# An antibody Fv against the S4 domain of a tyrosine–tRNA ligase

The binder covered a patch of loops and neighbouring strands, part hydrophobic and part polar, on the S4 RNA-binding domain of tyrosine–tRNA ligase 1 from Vibrio parahaemolyticus serotype O3:K6. All structures and binding changes described here were computed, not observed in experiments.

Target sequence: QDLVELLIESGLASSKRVAREHISNNAISVNGEKVSADNPSLSFPLFDQYWLLQRGKKHFCLVKRA

Starting Fv: VH: EVHLQQSGPELVKPGASVKMSCKTSGYNNKGDEMHWMKQSHGKSLEWIGGIVPWFGLTTYNQKFKVRATLTVGRSSSTAYMDLRSLTSEDSAVYYCVRIIYSRDQRSYVWGAGTTVTVSS VL: DIVLTQSPGSLTVSLGQRATISCRASESYSYKSIGNMHWYQQKPGQSPKLLIYRASNLYFGIPARFNGSGSGTDFALTINPVEADDVATYFCQQYKNSPWTFGGGTKLEIK

Predicted structure:
Amino acid sequence: QDLVELLIESGLASSKRVAREHISNNAISVNGEKVSADNPSLSFPLFDQYWLLQRGKKHFCLVKRA
Amino acid sequence: EVHLQQSGPELVKPGASVKMSCKTSGYNNKGDEMHWMKQSHGKSLEWIGGIVPWFGLTTYNQKFKVRATLTVGRSSSTAYMDLRSLTSEDSAVYYCVRIIYSRDQRSYVWGAGTTVTVSS
Amino acid sequence: DIVLTQSPGSLTVSLGQRATISCRASESYSYKSIGNMHWYQQKPGQSPKLLIYRASNLYFGIPARFNGSGSGTDFALTINPVEADDVATYFCQQYKNSPWTFGGGTKLEIK
């Protein structure tokens, strides 16, 4: 499971290109921490089960680990 | 040095509720977790549930979900567990456990426990 | 729920000997999908103390005479050599599937 796929699954991005654009614009946070555009990665999942994804200040989605 | 300070012992009657607390030195990472464990005298541990204090996100062992509520007072750095409808089977020591994320590793800090005795 | 069955329930060894405690999970953990099996030591009147995390990793500050092993459904904690300070009850815990569950405990005593 990678961040681009999770952004699409959550509805925070409409395509892989849009997901990568959001990442490159420093608009994405995982578990409240902003993702580096140069080395985007997922942090440890909350409760070993979830990531809380965020785009900008107001768009949140809780995504279950596969 | 992270310390967890748990509230003092409780002696209660069957049917009552108890709300116990676990104070810590603060929540530095938004993904830090606080968990609660039950241990009946001479027995093993049971996981009750956990909370991510920064977000208020909770998860529960289904066995306890109806009777347990986890909350936080984030400005006071205190986690709470409210346990309702107590029976003698709830007599136990209840531990809070803080999970702290540090680079690639989790650290686990245990409180000293809160003893709850339910008089029969 | 994953049931963890520890054996033996109690174990008496002489100082300097090897003690081995087993923990069997009701469902399989593969090595490549390492289950989060932890081992704890608990002395009377104290909270549990983490010894081993993720089956075989020694937690910070824990003496090297504690060793965790196993995969799939079968895990073990070995203490070698056993010292007087090791008198305690030992628990395994899985931290892979909700709800997190614990073994029933193994009491270690010294002859």

Residues are numbered sequentially along each chain, not by an antibody convention. Each design was compared with the parent sequence, the best found up to that point.

## 1. Heavy-chain Y101Q

Y101Q gave a predicted gain and was carried forward. In CDR-H3, glutamine packed on target Phe44 as tyrosine had, so this contact did not require a second aromatic ring. The smaller side chain may have let its neighbours settle closer: heavy-chain Arg106 now reached target Phe44, and heavy-chain Glu33 reached target Leu46. Heavy-chain Lys30 lost its hydrogen bond to the target Gly32 backbone.

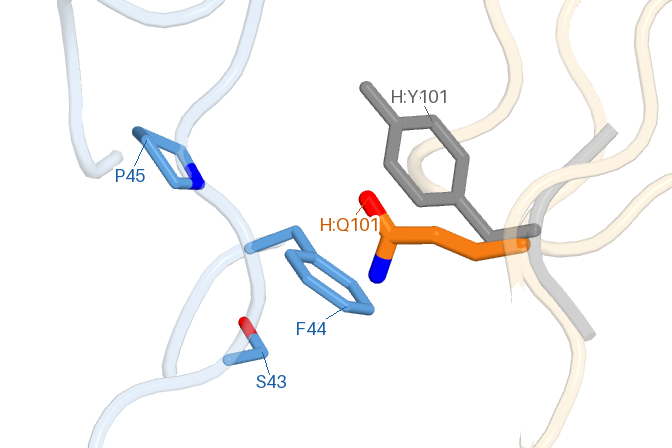
Heavy-chain Y101Q beside target Ser43, Phe44 and Pro45, with the old side chain gray, the new one orange and target residues blue. In every panel, a dashed line is a polar contact in that particular model; the discussion ignores those that don't recur across predictions.

## 2. Heavy-chain E33R

The E33R design ranked far worse and was dropped. This CDR-H1 glutamate had packed on target Leu46 and Phe47 and hydrogen-bonded to the Phe47 backbone. With arginine, no reliable binding arrangement emerged. A carboxylate can accept a hydrogen bond from a backbone NH, a role that the longer, positive arginine side chain could probably not fill.

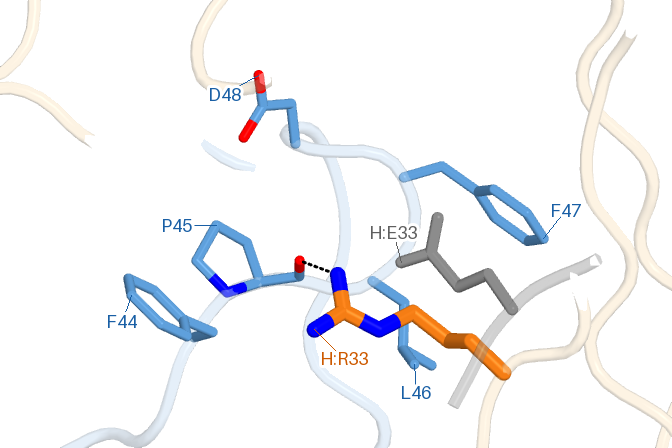
Heavy-chain E33R beside target Phe44 through Asp48.

## 3. Light-chain N36H

N36H left the ranking essentially unchanged and was not kept. The CDR-L1 asparagine had hydrogen-bonded to target Asp48, whereas histidine bonded to target Arg65, apparently an even exchange.

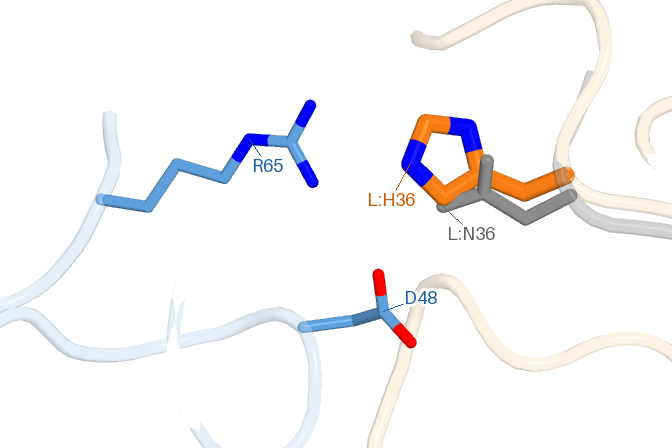
Light-chain N36H with target Asp48 and Arg65.

## 4. Heavy-chain F55V + light-chain Y59A

Together, F55V + Y59A ranked better, and both entered the parent sequence. In CDR-H2, Phe55 had covered target Asn31, Gly32 and Leu52. Valine retained only Leu52, but the adjacent heavy-chain Trp54 now packed on all three, suggesting that the smaller residue made room for it. Heavy-chain Arg106 lost its hydrogen bond to the target Pro45 backbone.

Light-chain position 59, in CDR-L2, had no lasting target contact before or after. Neither mutation was tested alone, so the credit could not be divided.

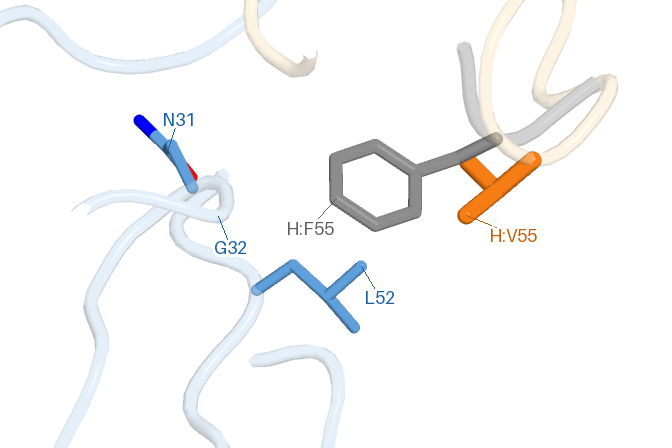
Heavy-chain F55V with target Asn31, Gly32 and Leu52.

## 5. Heavy-chain G50W + Q101K

A large predicted loss followed G50W + Q101K, and both were discarded. Gly50 in CDR-H2 had grazed target Phe47, and Gln101 had packed on target Phe44; the mutant could not be placed with confidence. Tryptophan may have crowded Phe47, or lysine's charge may have suited the hydrophobic surface poorly.

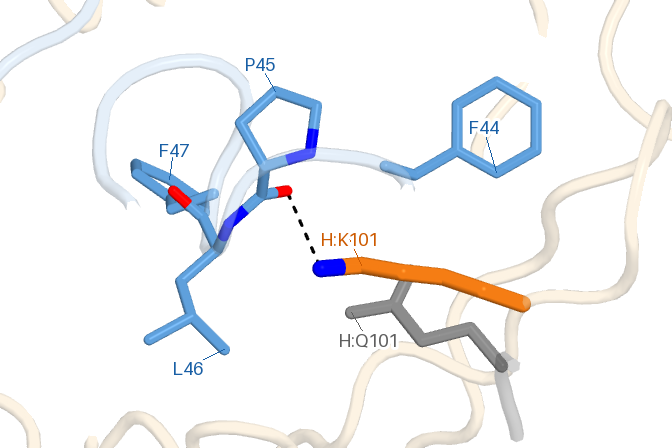
Heavy-chain Q101K beside target Phe44 through Phe47.

## 6. Heavy-chain E33K + T58H

E33K + T58H ranked far below the parent sequence, which was retained. Again no dependable complex was modelled. Lysine removed the carboxylate that had bonded to the target Phe47 backbone, while histidine replaced a CDR-H2 threonine that only brushed that residue. Design 2 made the charge reversal the likelier cause, although T58H could have contributed.

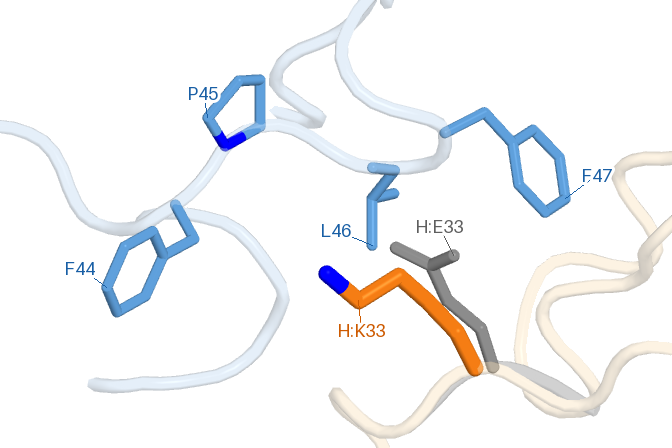
Heavy-chain E33K, laid onto the earlier design's pose, beside target Phe44 through Phe47.

## 7. Heavy-chain Q105I

Q105I made no appreciable predicted difference and was set aside. Both side chains at this CDR-H3 position only skimmed target Phe44, so the added hydrophobicity probably found little surface to bury.

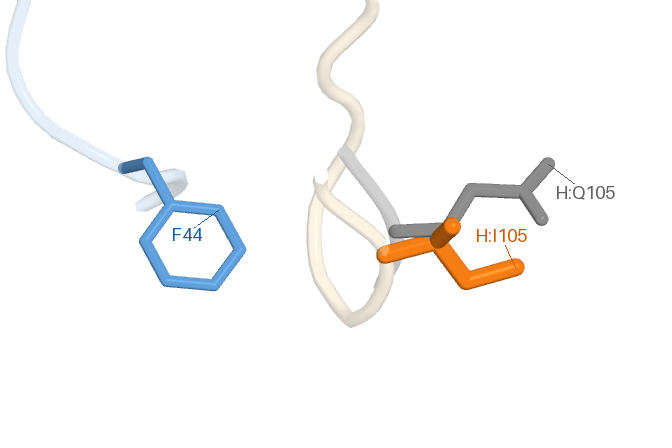
Heavy-chain Q105I near target Phe44.

## 8. Heavy-chain N28S

With N28S came a predicted gain, and the mutation joined the parent sequence. Neither asparagine nor serine made steady contact with the target. Further along CDR-H1, however, heavy-chain Gly31 formed a backbone-to-backbone hydrogen bond with target Asn31. The benefit was therefore probably indirect, arising from the shape of the loop.

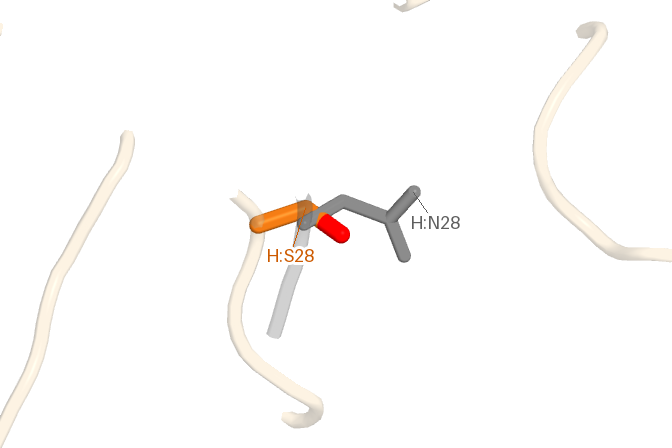
Heavy-chain N28S, with no target residue close enough to be drawn.

## 9. Light-chain W100T

The W100T design ranked level with the parent sequence and was not adopted. The CDR-L3 tryptophan had packed on target Phe47, and threonine gave up that contact. The heavy-chain residues surrounding Phe47 may have sufficed to hold it.

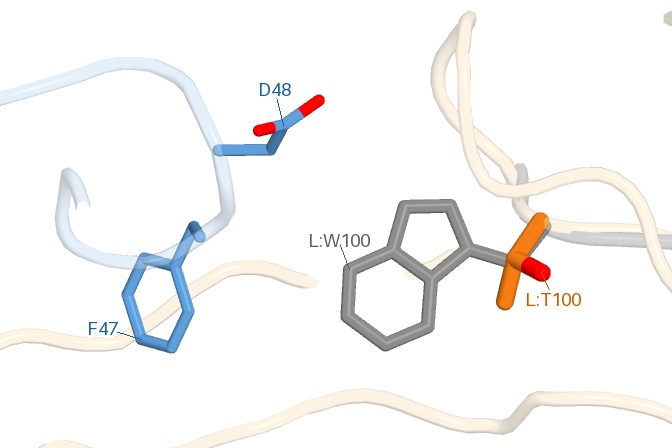
Light-chain W100T with target Phe47 and Asp48.

## 10. Heavy-chain V52I + light-chain S33L

V52I + S33L ranked worse, so neither was kept. Isoleucine in CDR-H2 packed on target Leu46 and Phe47, as valine had, while light-chain position 33 in CDR-L1 had no steady contact either way. Heavy-chain Trp54 lost target Asn31 and Gly32, and heavy-chain Lys30 also lost Gly32. New contacts, including a salt bridge from light-chain Lys96 to target Asp48, apparently did not compensate.

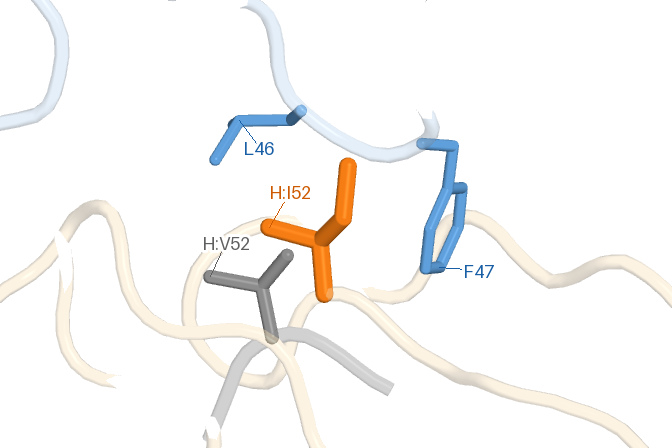
Heavy-chain V52I against target Leu46 and Phe47.

## 11. Heavy-chain D32Y + R103Q

D32Y + R103Q produced a large predicted loss and was rejected. In the parent sequence, Arg103 of CDR-H3 hydrogen-bonded to target Asn39 and Ser41 and, through its own backbone, to target Glu33. The shorter glutamine kept only the Ser41 bond and packed on target Ser41 and Ser43.

Heavy-chain position 32 had no steady target contact as either residue, but tyrosine could have disturbed CDR-H1. Heavy-chain Gly31 and Trp54 both lost target Asn31, and either mutation might have been responsible.

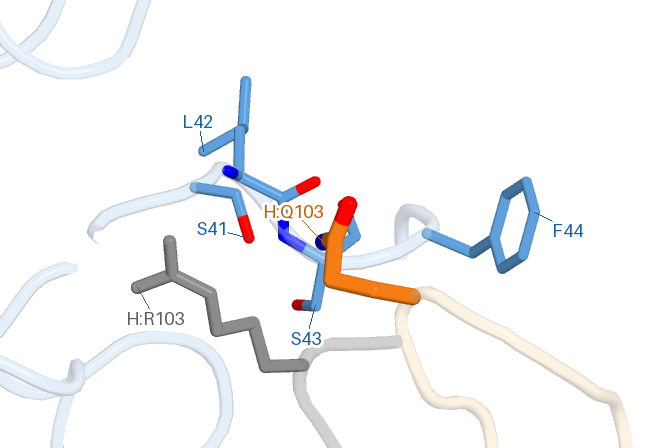
Heavy-chain R103Q near target Ser41 through Phe44, with the old binder laid onto the new pose.

## 12. Heavy-chain K30I

On its own, K30I ranked far worse and was abandoned. Isoleucine still packed on target Gly32, as lysine had. Yet heavy-chain Gly31 lost its backbone bond to target Asn31, and heavy-chain Trp54 no longer covered target Asn31 or Gly32. A branched hydrophobic residue may have distorted CDR-H1 where flexible lysine had fitted.

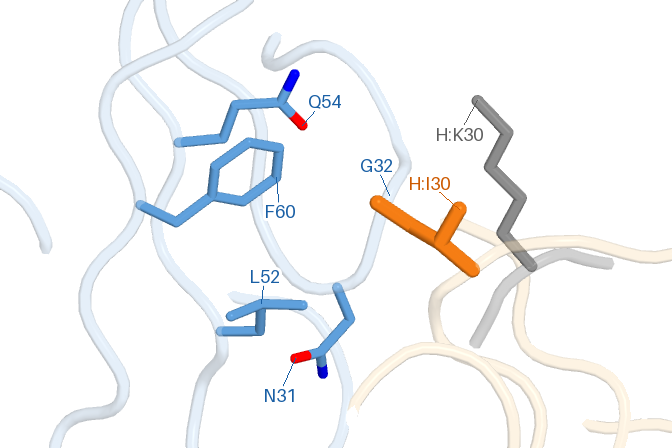
Heavy-chain K30I with target Asn31, Gly32, Leu52, Gln54 and Phe60.

## 13. Light-chain Y95F

Y95F was neutral in the ranking, and the parent sequence stood. Removing the hydroxyl from this CDR-L3 ring reduced its packing on target Asp48 to a glancing contact. Light-chain Asn36 regained a hydrogen bond to Asp48, perhaps offsetting the change.

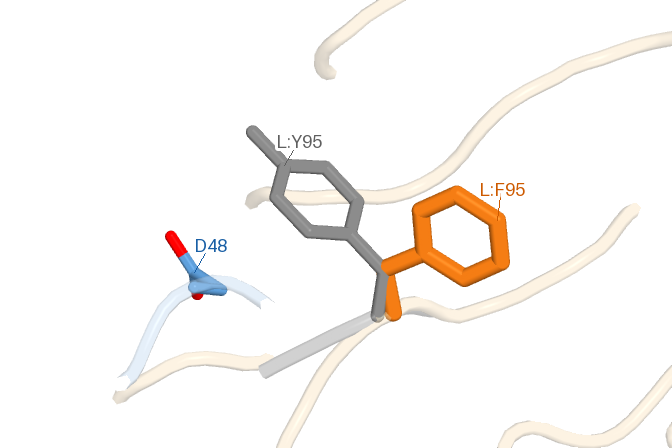
Light-chain Y95F beside target Asp48.

## 14. Light-chain K32D

Neither a predicted gain nor a loss resulted from K32D, which was not kept. The CDR-L1 lysine had lacked a steady partner; aspartate formed a salt bridge with target Arg65, on which light-chain Tyr31 also packed. Meanwhile, heavy-chain Gly31 lost its bond to target Asn31. The changes may have cancelled, and exposed salt bridges often add little.

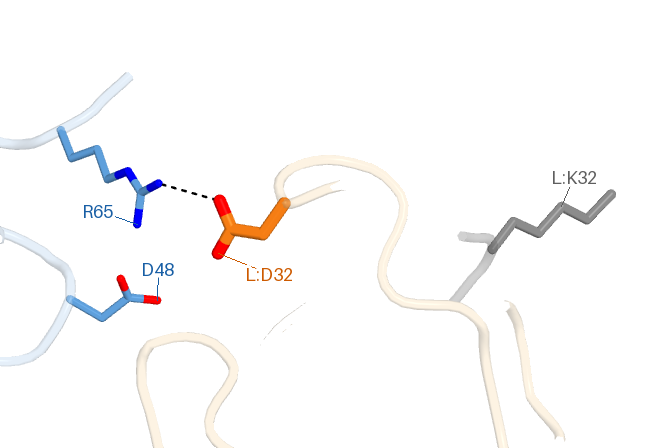
Light-chain K32D with target Asp48 and Arg65, the old binder laid onto the new pose.

## 15. Heavy-chain V52I

V52I alone gave a predicted loss and was discarded. As in design 10, isoleucine preserved the packing on target Leu46 and Phe47, while heavy-chain Lys30 and Trp54 lost their contacts with the target Asn31–Gly32 loop. The light-chain mutation was thus not needed for that effect. One extra carbon seemed enough to shift the fit, despite new contacts with target Phe44 and Tyr50.

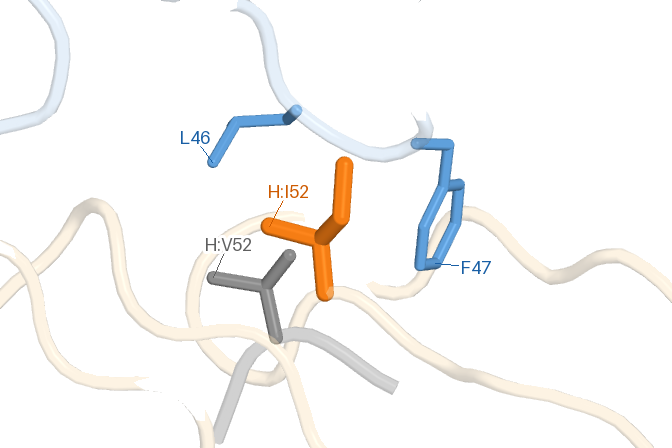
Heavy-chain V52I beside target Leu46 and Phe47.

## 16. Heavy-chain D104R

The D104R design ranked about the same and was not retained. Aspartate and arginine both lay at the fringe of target Phe44, where charge apparently mattered little. A new hydrogen bond from light-chain Tyr95 to the target Phe47 backbone brought no evident benefit.

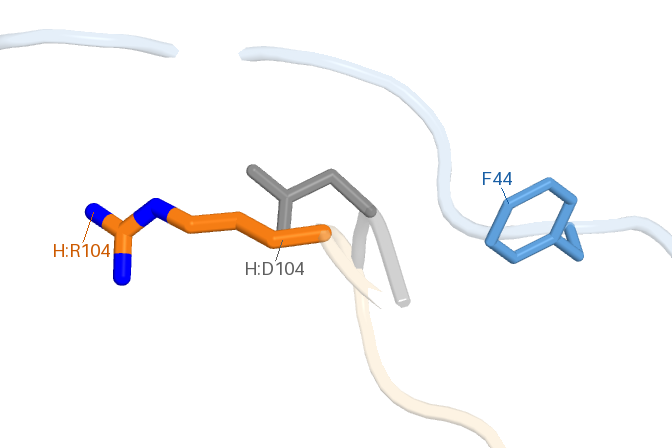
Heavy-chain D104R near target Phe44.

## The final design and the target's preferences

Design 8 was the best overall, carrying heavy-chain N28S + F55V + Y101Q and light-chain Y59A. It ranked far better than the starting Fv, with moderate confidence in its predicted interface.

Final Fv: VH: EVHLQQSGPELVKPGASVKMSCKTSGYSNKGDEMHWMKQSHGKSLEWIGGIVPWVGLTTYNQKFKVRATLTVGRSSSTAYMDLRSLTSEDSAVYYCVRIIQSRDQRSYVWGAGTTVTVSS VL: DIVLTQSPGSLTVSLGQRATISCRASESYSYKSIGNMHWYQQKPGQSPKLLIYRASNLAFGIPARFNGSGSGTDFALTINPVEADDVATYFCQQYKNSPWTFGGGTKLEIK

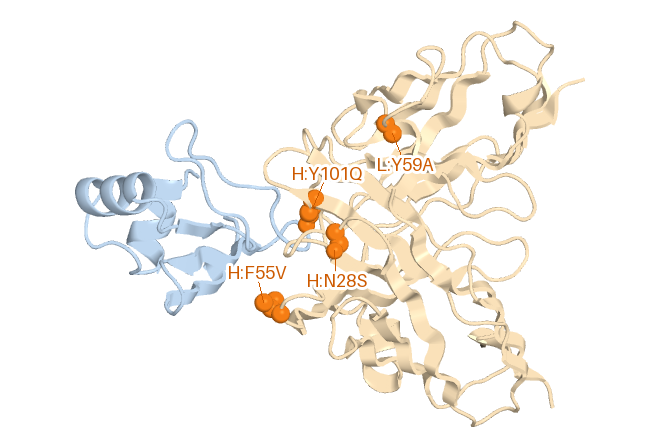
The final complex, with the target pale blue, the binder pale orange and side chains differing from the start as orange spheres.

The predictions favored a close fit around target Leu46 and Phe47. Heavy-chain Glu33 supplied a backbone hydrogen bond there, while heavy-chain His35, Val52, Leu57 and Thr59 packed around Phe47. Beside target Phe44, glutamine was preferred to tyrosine at heavy-chain position 101.

At the target Asn31–Gly32 loop, the favored arrangement combined heavy-chain Ser28, flexible Lys30, the Gly31 backbone and the broad ring of Trp54 next to a small Val55. Heavy-chain Arg103 offered a long hydrogen-bond donor to target Asn39 and Ser41, although its contribution was never isolated.

The predictions argued against a positive residue at heavy-chain position 33, isoleucine at 30 or 52 and, less certainly, bulk at 50. Changing light-chain contacts with target Phe47, Asp48 or Arg65, or the peripheral heavy-chain positions 104 and 105, made little predicted difference.